User: The target is a DUF2237 domain-containing protein from Pezizomycotina fungi, and the binder is a 63-residue minibinder.

Target sequence: MSKSLNVFKKPLALHSTNPMTGYLRNGYCEVPASDFGNHSVAAEVTEEFLDFTAKQGNDLRPVGLKGGCKWCLCASRWLEAFDAREREPAGEKIVPKIFLNATNEKALGKIELEILKKYAADKEA

Starting binder: QKKEKKIIKLLKGKSDDEINSIFQNMFKKVKSLKETSALTRFLLSAAKKYKSKKGEKVLLRFL

Structure prediction before any mutation:
């Protein structure tokens, strides 16, 4: 269905249909030209991430997200959590796990692949 | 930038797609995550203060 490539330059995998995620709300972390936010990072959020990102002005709870939900995150918002992890009381718990096969290659414009791999819940398929 | 009341008044009577276009034009002009956060806070606060449920709904598409 998706014509986009993941961070391995292979066809982008589906991330989630429950919740229905993606900038286009089709379950894929697709990044069309109109997606100025770069919603490329296929993540599984934590309650701690949701608390943290809400404090930064990115409250995702009105979307219906809870800890454990899969969501296509803005690359900069994921990176913001990664960068803050040592300053925040919740520590590493604020950094969402990543599904590399469902993460759009455009994430690599913001985040190095080795950093994404550190938080990966999956391996190259 | 513009006052909360002025922005919400601009959204009145508009379709979801029209509101989406207005927000896209605003977000297109910001250059940093800090500015994005500030704009998001401003729009969300304005939509809640002036009870614009459409504004709230459409704004979530940018998160």
């Amino acid at each position: 269905m998706s014509k986009s490539l993941n961070v391995f330059k292979k066809p982008l995998a589906l991330h989630s249909t429950n919740p229905m995620t993606g900038y286009l709300r089709n379950g894929y972390c697709e990044v069309p030209a109109s997606d100025f936010g770069n919603h490329s990072v296929a993540a599984e959020v934590t309650e701690e991430f949701l608390d943290f990102t809400a404090k930064q002005g990115n409250d995702l709870r009105p979307v219906g997200l809870k800890g454990g939900c899969k969501w296509c995150l803005c690359a900069s918002r994921w990176l913001e959590a990664f960068d803050a992890r040592e300053r925040e009381p919740a520590g590493e718990k604020i950094v969402p796990k990543i599904f590399l096969n469902a993460t759009n290659e455009k994430a690599l414009g913001k985040i190095e692949l080795e950093i994404l791999k550190k938080y990966a819940a999956d391996k190259e398929a | 930038q513009k006052k909360e009341k002025k922005i919400i008044k601009l959204l009145k009577g508009k379709s979801d797609d029209e509101i989406n276009s207005i927000f896209q034009n605003m977000f297109k002009k910001v250059k940093s995550l800090k500015e994005t956060s500030a704009l998001t806070r401003f729009l969300l606060s304005a939509a809640k203060k002036y009870k614009s449920k459409k504004g709230e709904k459409v704004l979530l598409r940018f998160l």

Where do they meet?

Model: The target's site combines loop residues, including Tyr23, Phe36, His39 and Leu60, with helical stretches around Gln56, Pro62 and Arg77. Every structure and binding outcome here is predicted, not measured.

User: The starting binder is the first template. Its Asn20, on helix 2, has no stable contact with the target. Is binding lost with N20F?

Model: No, predicted binding improves. Phe20 rests against target Tyr23, probably burying ring surface that the small, polar asparagine leaves exposed. N20F joins the template.

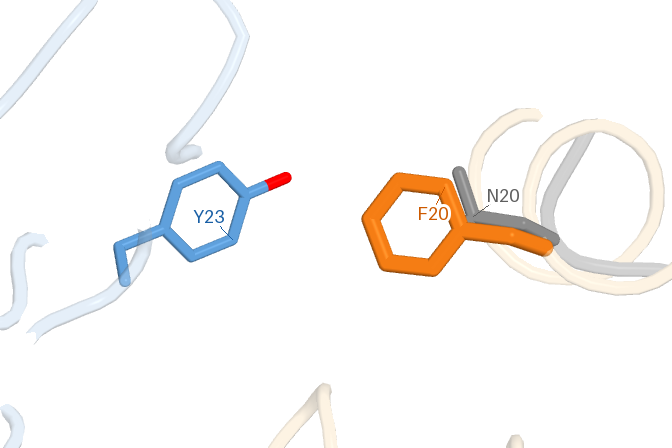
N20F beside target Tyr23, with the old side chain gray, the new one orange and target residues blue. In every panel, a dashed line is a polar contact in that particular model; the text counts only contacts that most of the models share.

User: Binder Phe20 touches that tyrosine, and binder Leu60, on helix 4, lies against target Pro62 and Val63. Is F20R/L60K harmful or helpful to the complex?

Model: Very harmful in the prediction, which yields no reliable bound arrangement. Both mutations put charge at hydrophobic contacts, so either could be responsible. The template stays.

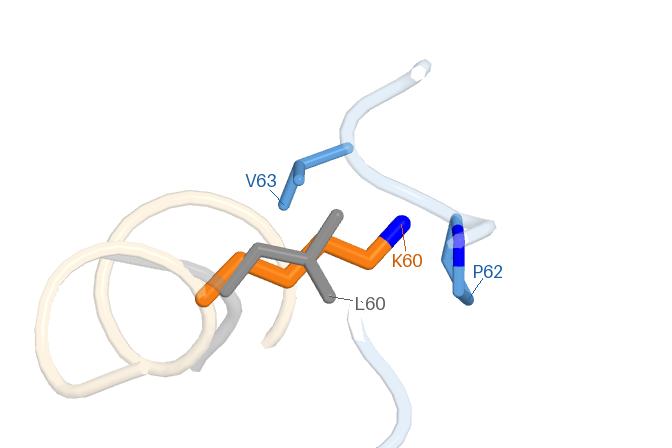
L60K with target Pro62 and Val63.

User: Binder Arg41, on helix 3, hydrogen-bonds to the backbone of target Lys55. The binder's terminal Leu63 touches target Leu60, and its backbone bonds to target His39. Does R41K/L63I strengthen or weaken the complex?

Model: It is predicted to weaken it greatly and is dropped. The binder cannot be placed with confidence. Both swaps look conservative, but lysine's shorter reach or isoleucine's branching near the backbone may spoil the fit.

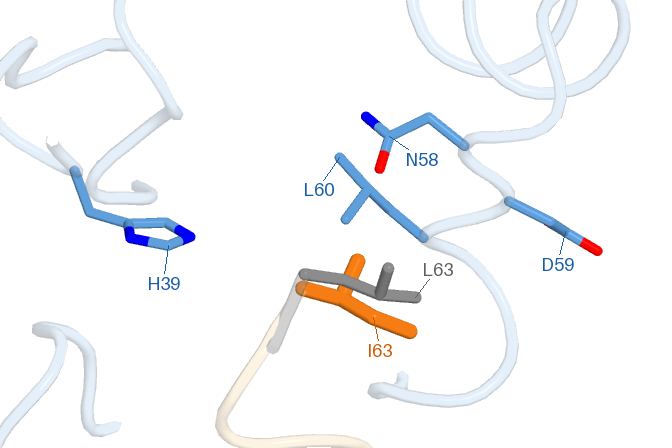
L63I with target His39, Asn58, Asp59 and Leu60.

User: Binder Thr36, on helix 3, only grazes target Arg77. Tell me whether T36R improves affinity.

Model: Yes, predicted affinity improves greatly, and T36R enters the template. Arg36 brushes target Phe36, Gly37, His39, Cys74 and Arg77, while binder Gln24 gains packing against target Phe36. The longer side chain may fill a gap, though such light contacts do not explain the size of the gain.

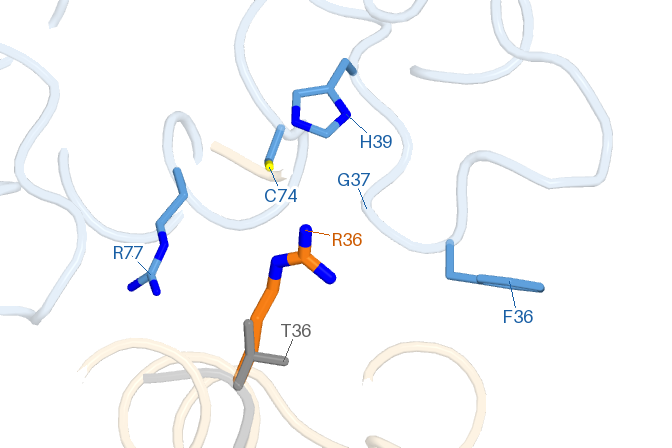
T36R among target Phe36, Gly37, His39, Cys74 and Arg77.

User: Suppose F20E replaces the binder ring that lies against target Tyr23. Does this make a poorer binder?

Model: Yes, a poorer one by prediction. Glu20 finds no lasting partner, and binder Gln24 loses its packing against target Phe36. A carboxylate probably covers the tyrosine poorly, so the template keeps Phe20.

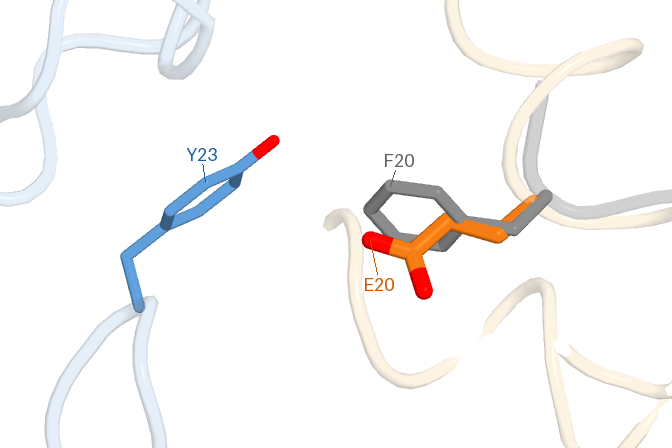
F20E beside target Tyr23.

User: Binder Phe27, on helix 2, makes only glancing contact with target Phe36. Would F27R strengthen the grip?

Model: No, the modelled grip is much weaker, and Phe27 stays. Arg27 has no consistent target contact. Hydrogen bonds appear to target Ser34 and Arg25, but binder Leu33 loses target Ser76 and Glu80, and binder Ser37 loses its bond to target Gln56. Phe27 may support the arrangement of the binder's own helices, which would explain these distant effects.

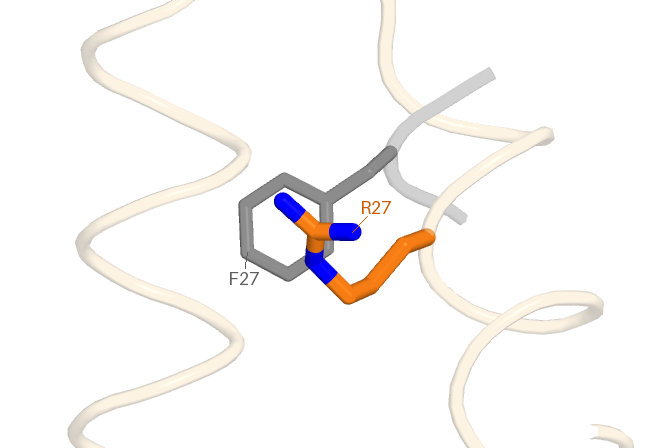
F27R, with no target residue near enough to be drawn.

User: On helix 3, binder Leu33 sits against target Ser76, Arg77 and Glu80, while binder Arg41 bonds to target Lys55 and touches Gly57. Is binding lost with L33E/R41E?

Model: Yes, predicted binding declines sharply, with no dependable complex. Glu33 may be repelled by target Glu80, and Glu41 cannot donate arginine's hydrogen bond, but this step does not separate the two. The template is unchanged.

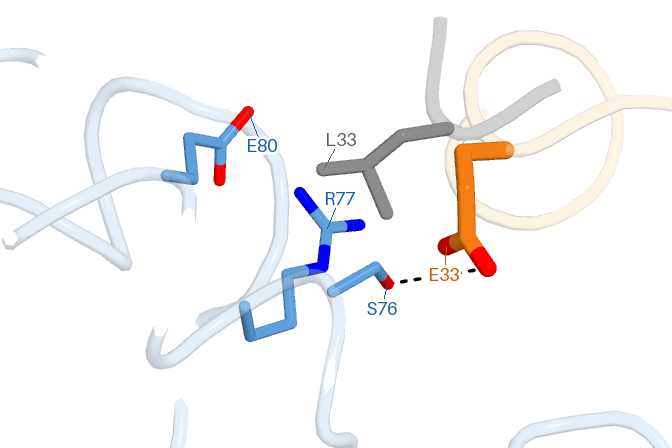
L33E with target Ser76, Arg77 and Glu80.

User: Binder Leu33 covers that same patch, and binder Leu63 meets target His39 and Leu60. Is L33M/L63I harmful or helpful?

Model: Severely harmful to computed binding, so both leucines remain. No trustworthy placement emerges. Hydrophobicity alone seems insufficient at one or both positions, and shape probably matters too.

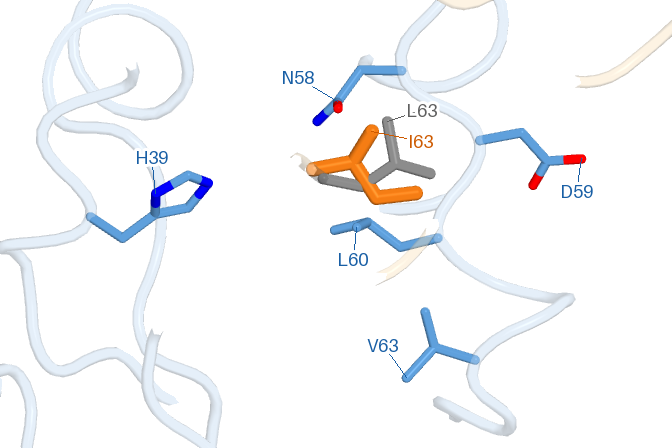
L63I with target His39, Leu60 and Val63.

User: Binder Lys48, on helix 3, and Glu56, on helix 4, both lack stable target contacts. Does K48L/E56I strengthen or weaken the complex?

Model: It strengthens the predicted complex, and both mutations join the template. Leu48 meets target Pro62, and Ile56 meets target Val63. Binder Leu44 gains target Asp59, binder Gln24 bonds to the backbone of target Ser34, and binder Leu60 trades target Pro62 for Arg25. Covering the nonpolar proline and valine likely outweighs the loss of binder Leu63's bond to target His39, though neither mutation can be credited alone.

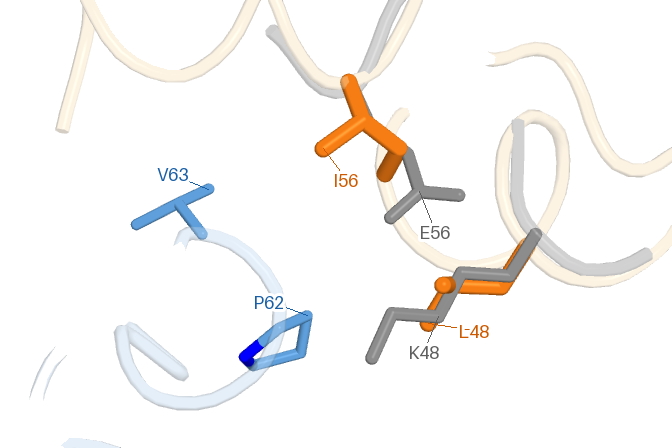
K48L/E56I with target Pro62 and Val63, the old binder overlaid on the new pose.

User: Binder Phe20 touches target Tyr23, and binder Ser37, on helix 3, hydrogen-bonds to target Arg77 and the Gln56 backbone. Suppose F20M/S37M is present. Is the binder poorer?

Model: Yes, it is expected to be far poorer and is set aside. Its position on the target is uncertain. Methionine supplies neither the ring at 20 nor the small hydroxyl at 37, and either loss could matter.

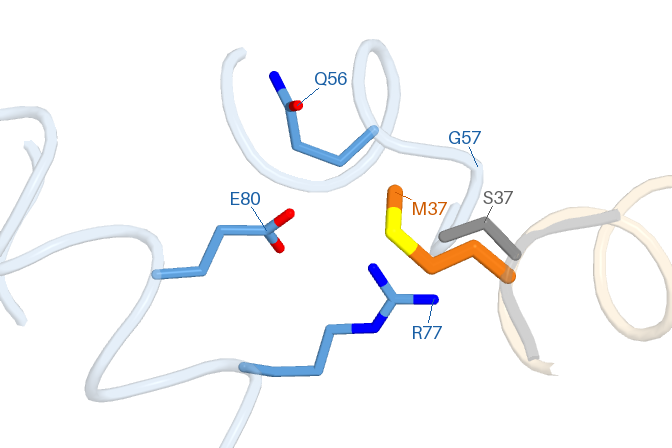
S37M overlaid on the earlier pose, with target Gln56, Gly57, Arg77 and Glu80.

User: Binder Gln24, on helix 2, bonds to target Tyr23 and Ser34 and leans on target Phe36. Would Q24K strengthen the grip?

Model: No, predicted binding stays roughly where it is, and the template retains Gln24. Lys24 only skims those three residues, suggesting that glutamine's hydrogen bonds add little net stability.

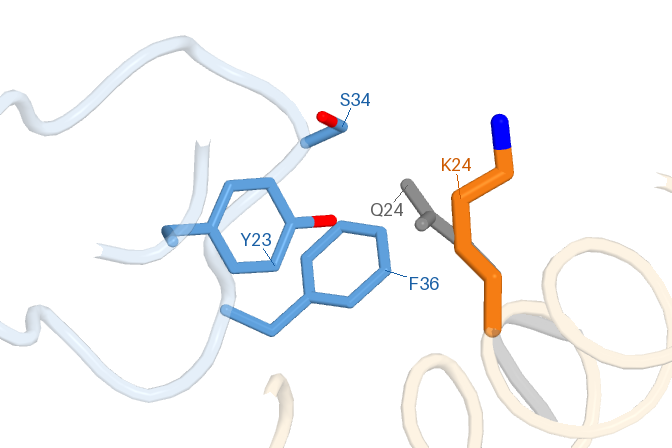
Q24K with target Tyr23, Ser34 and Phe36.

User: Binder Leu44, on helix 3, contacts target Asp59 and Pro62, and binder Leu63 contacts target Leu60. Would L44Y/L63I tighten the binder's hold?

Model: No, the modelled hold weakens greatly, and the template stays. Tyr44 keeps only target Pro62, while Ile63 touches target Leu60 and Val63. Binder Leu60 rearranges its contacts, binder Leu48 loses target Pro62, and the bond to target Ser34 goes. Tyrosine may crowd its neighbor, but L63I also appears in other poor variants, so the cause is unresolved.

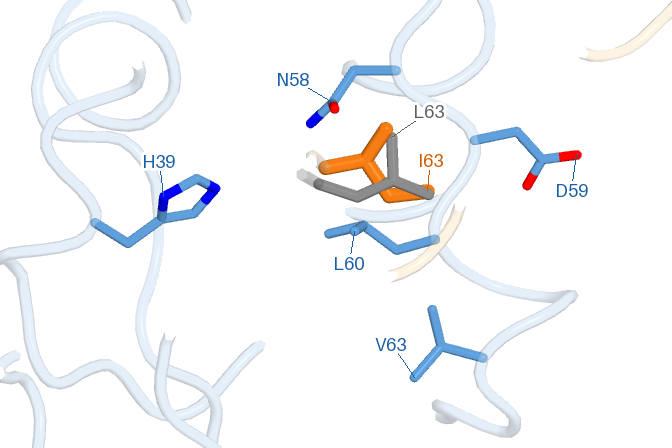
L63I near target His39, Asp59, Leu60 and Val63.

User: Binder Leu33 lies against target Ser76, Arg77 and Glu80, and binder Ile56 against target Val63. Is binding lost with L33R/I56S?

Model: Yes, predicted binding falls steeply, leaving no credible docked structure. Arg33 may be repelled by target Arg77, despite the nearby glutamate, and serine offers little to cover a valine. Neither mutation is kept.

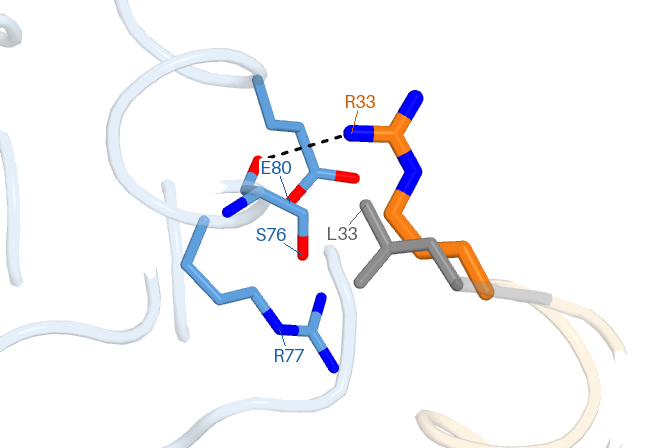
L33R with target Ser76, Arg77 and Glu80.

User: L63G alone removes the binder side chain resting on target Leu60. Is that harmful or helpful?

Model: Very harmful by prediction, so Leu63 stays. The binder has no well-defined placement. This step isolates position 63 and suggests that its side chain is an anchor, although glycine's flexibility may also contribute.

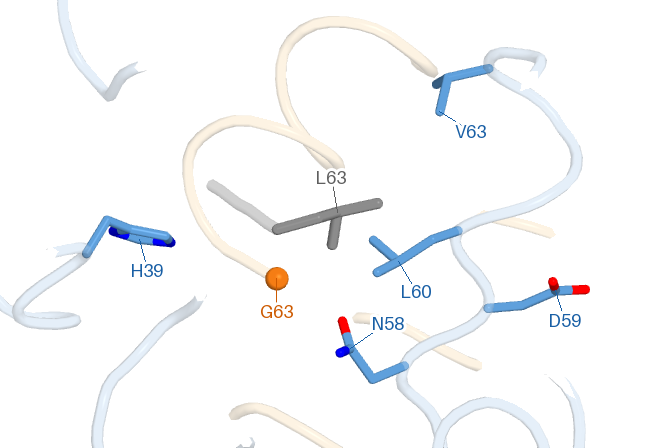
L63G with target His39, Asn58 and Leu60.

User: Binder Leu48 covers target Pro62, and binder Leu63 covers target Leu60. Does L48T/L63T strengthen or weaken the complex?

Model: It weakens the computed complex greatly and is not carried forward. Thr48 has no stable contact, Thr63 merely brushes target His39, Asn58, Leu60 and Cys74, and binder Leu44 loses target Asp59. Threonine is probably too short and polar for one or both sites.

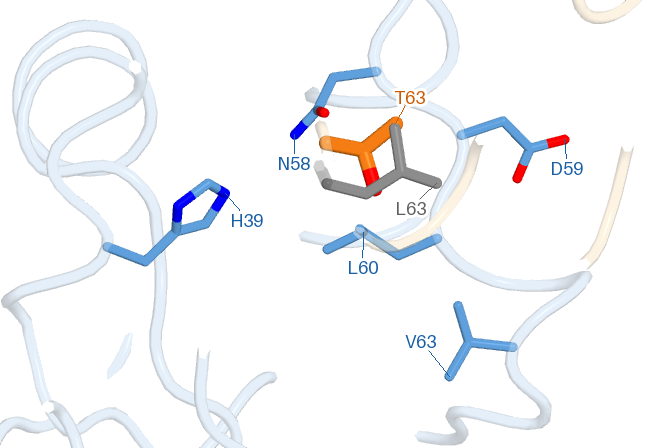
L63T with target His39, Asn58 and Leu60.

User: Binder Phe20 rests on target Tyr23, and binder Leu60 on target Arg25 and Val63. Tell me whether F20Y/L60A improves affinity.

Model: Yes, predicted affinity improves, and this becomes the template. Tyr20 keeps the packing against target Tyr23 and adds a hydrogen bond to it. Ala60 touches target Val63 and Trp71, and the backbone of binder Phe62 bonds to target His39. The added hydroxyl may help, and alanine may let helix 4 settle closer, but their contributions cannot be separated.

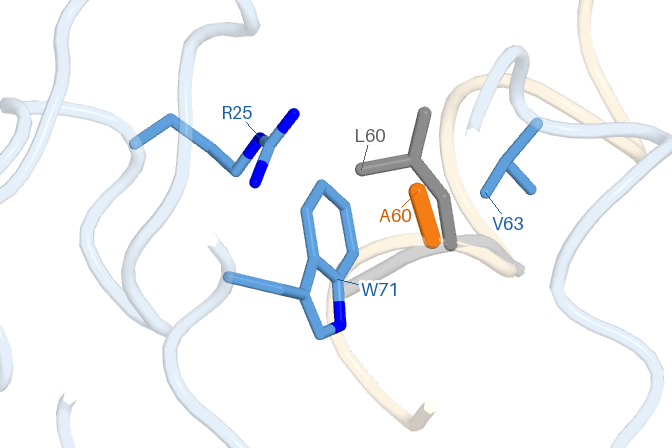
L60A with target Arg25, Val63 and Trp71.

User: Which design ranks best overall?

Model: The one carrying N20Y/T36R/K48L/E56I/L60A. It is predicted to bind far better than the start, with a confidently modelled interface.

Its sequence: QKKEKKIIKLLKGKSDDEIYSIFQNMFKKVKSLKERSALTRFLLSAALKYKSKKGIKVLARFL

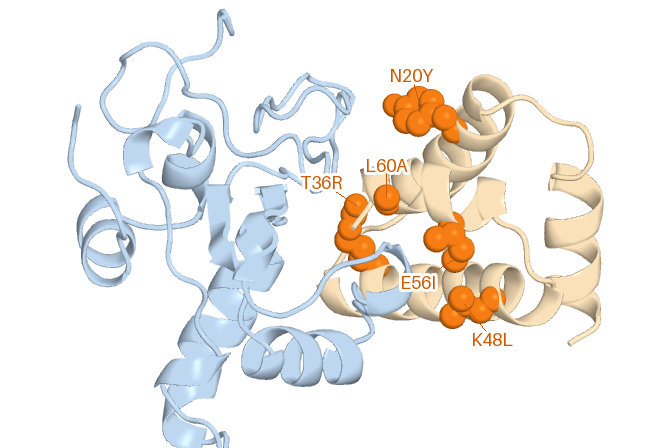
The final complex, with the target pale blue, the binder pale orange and side chains that differ from the start as orange spheres.

User: What does this target want from a binder?

Model: The predictions favor an aromatic ring at binder position 20 against target Tyr23, arginine at binder position 36, and leucine at binder position 63 against target Leu60. From paired mutations, they also favor nonpolar side chains at binder positions 48 and 56 over target Pro62 and Val63, and a small binder Ala60, near target Trp71, together with Tyr20.

On helix 3, the favored design keeps Leu33 and Leu44 for packing, and Ser37 and Arg41 for hydrogen bonds to the target backbone, though none is varied alone. Binder position 24 is more forgiving, accepting glutamine or lysine.

The predictions disfavor glutamate at binder position 20, arginine in place of Phe27, and combinations that put charge at 33 or 60. Every variant that replaces binder Leu63 is predicted to bind far worse, including the pairs that use its close relative isoleucine.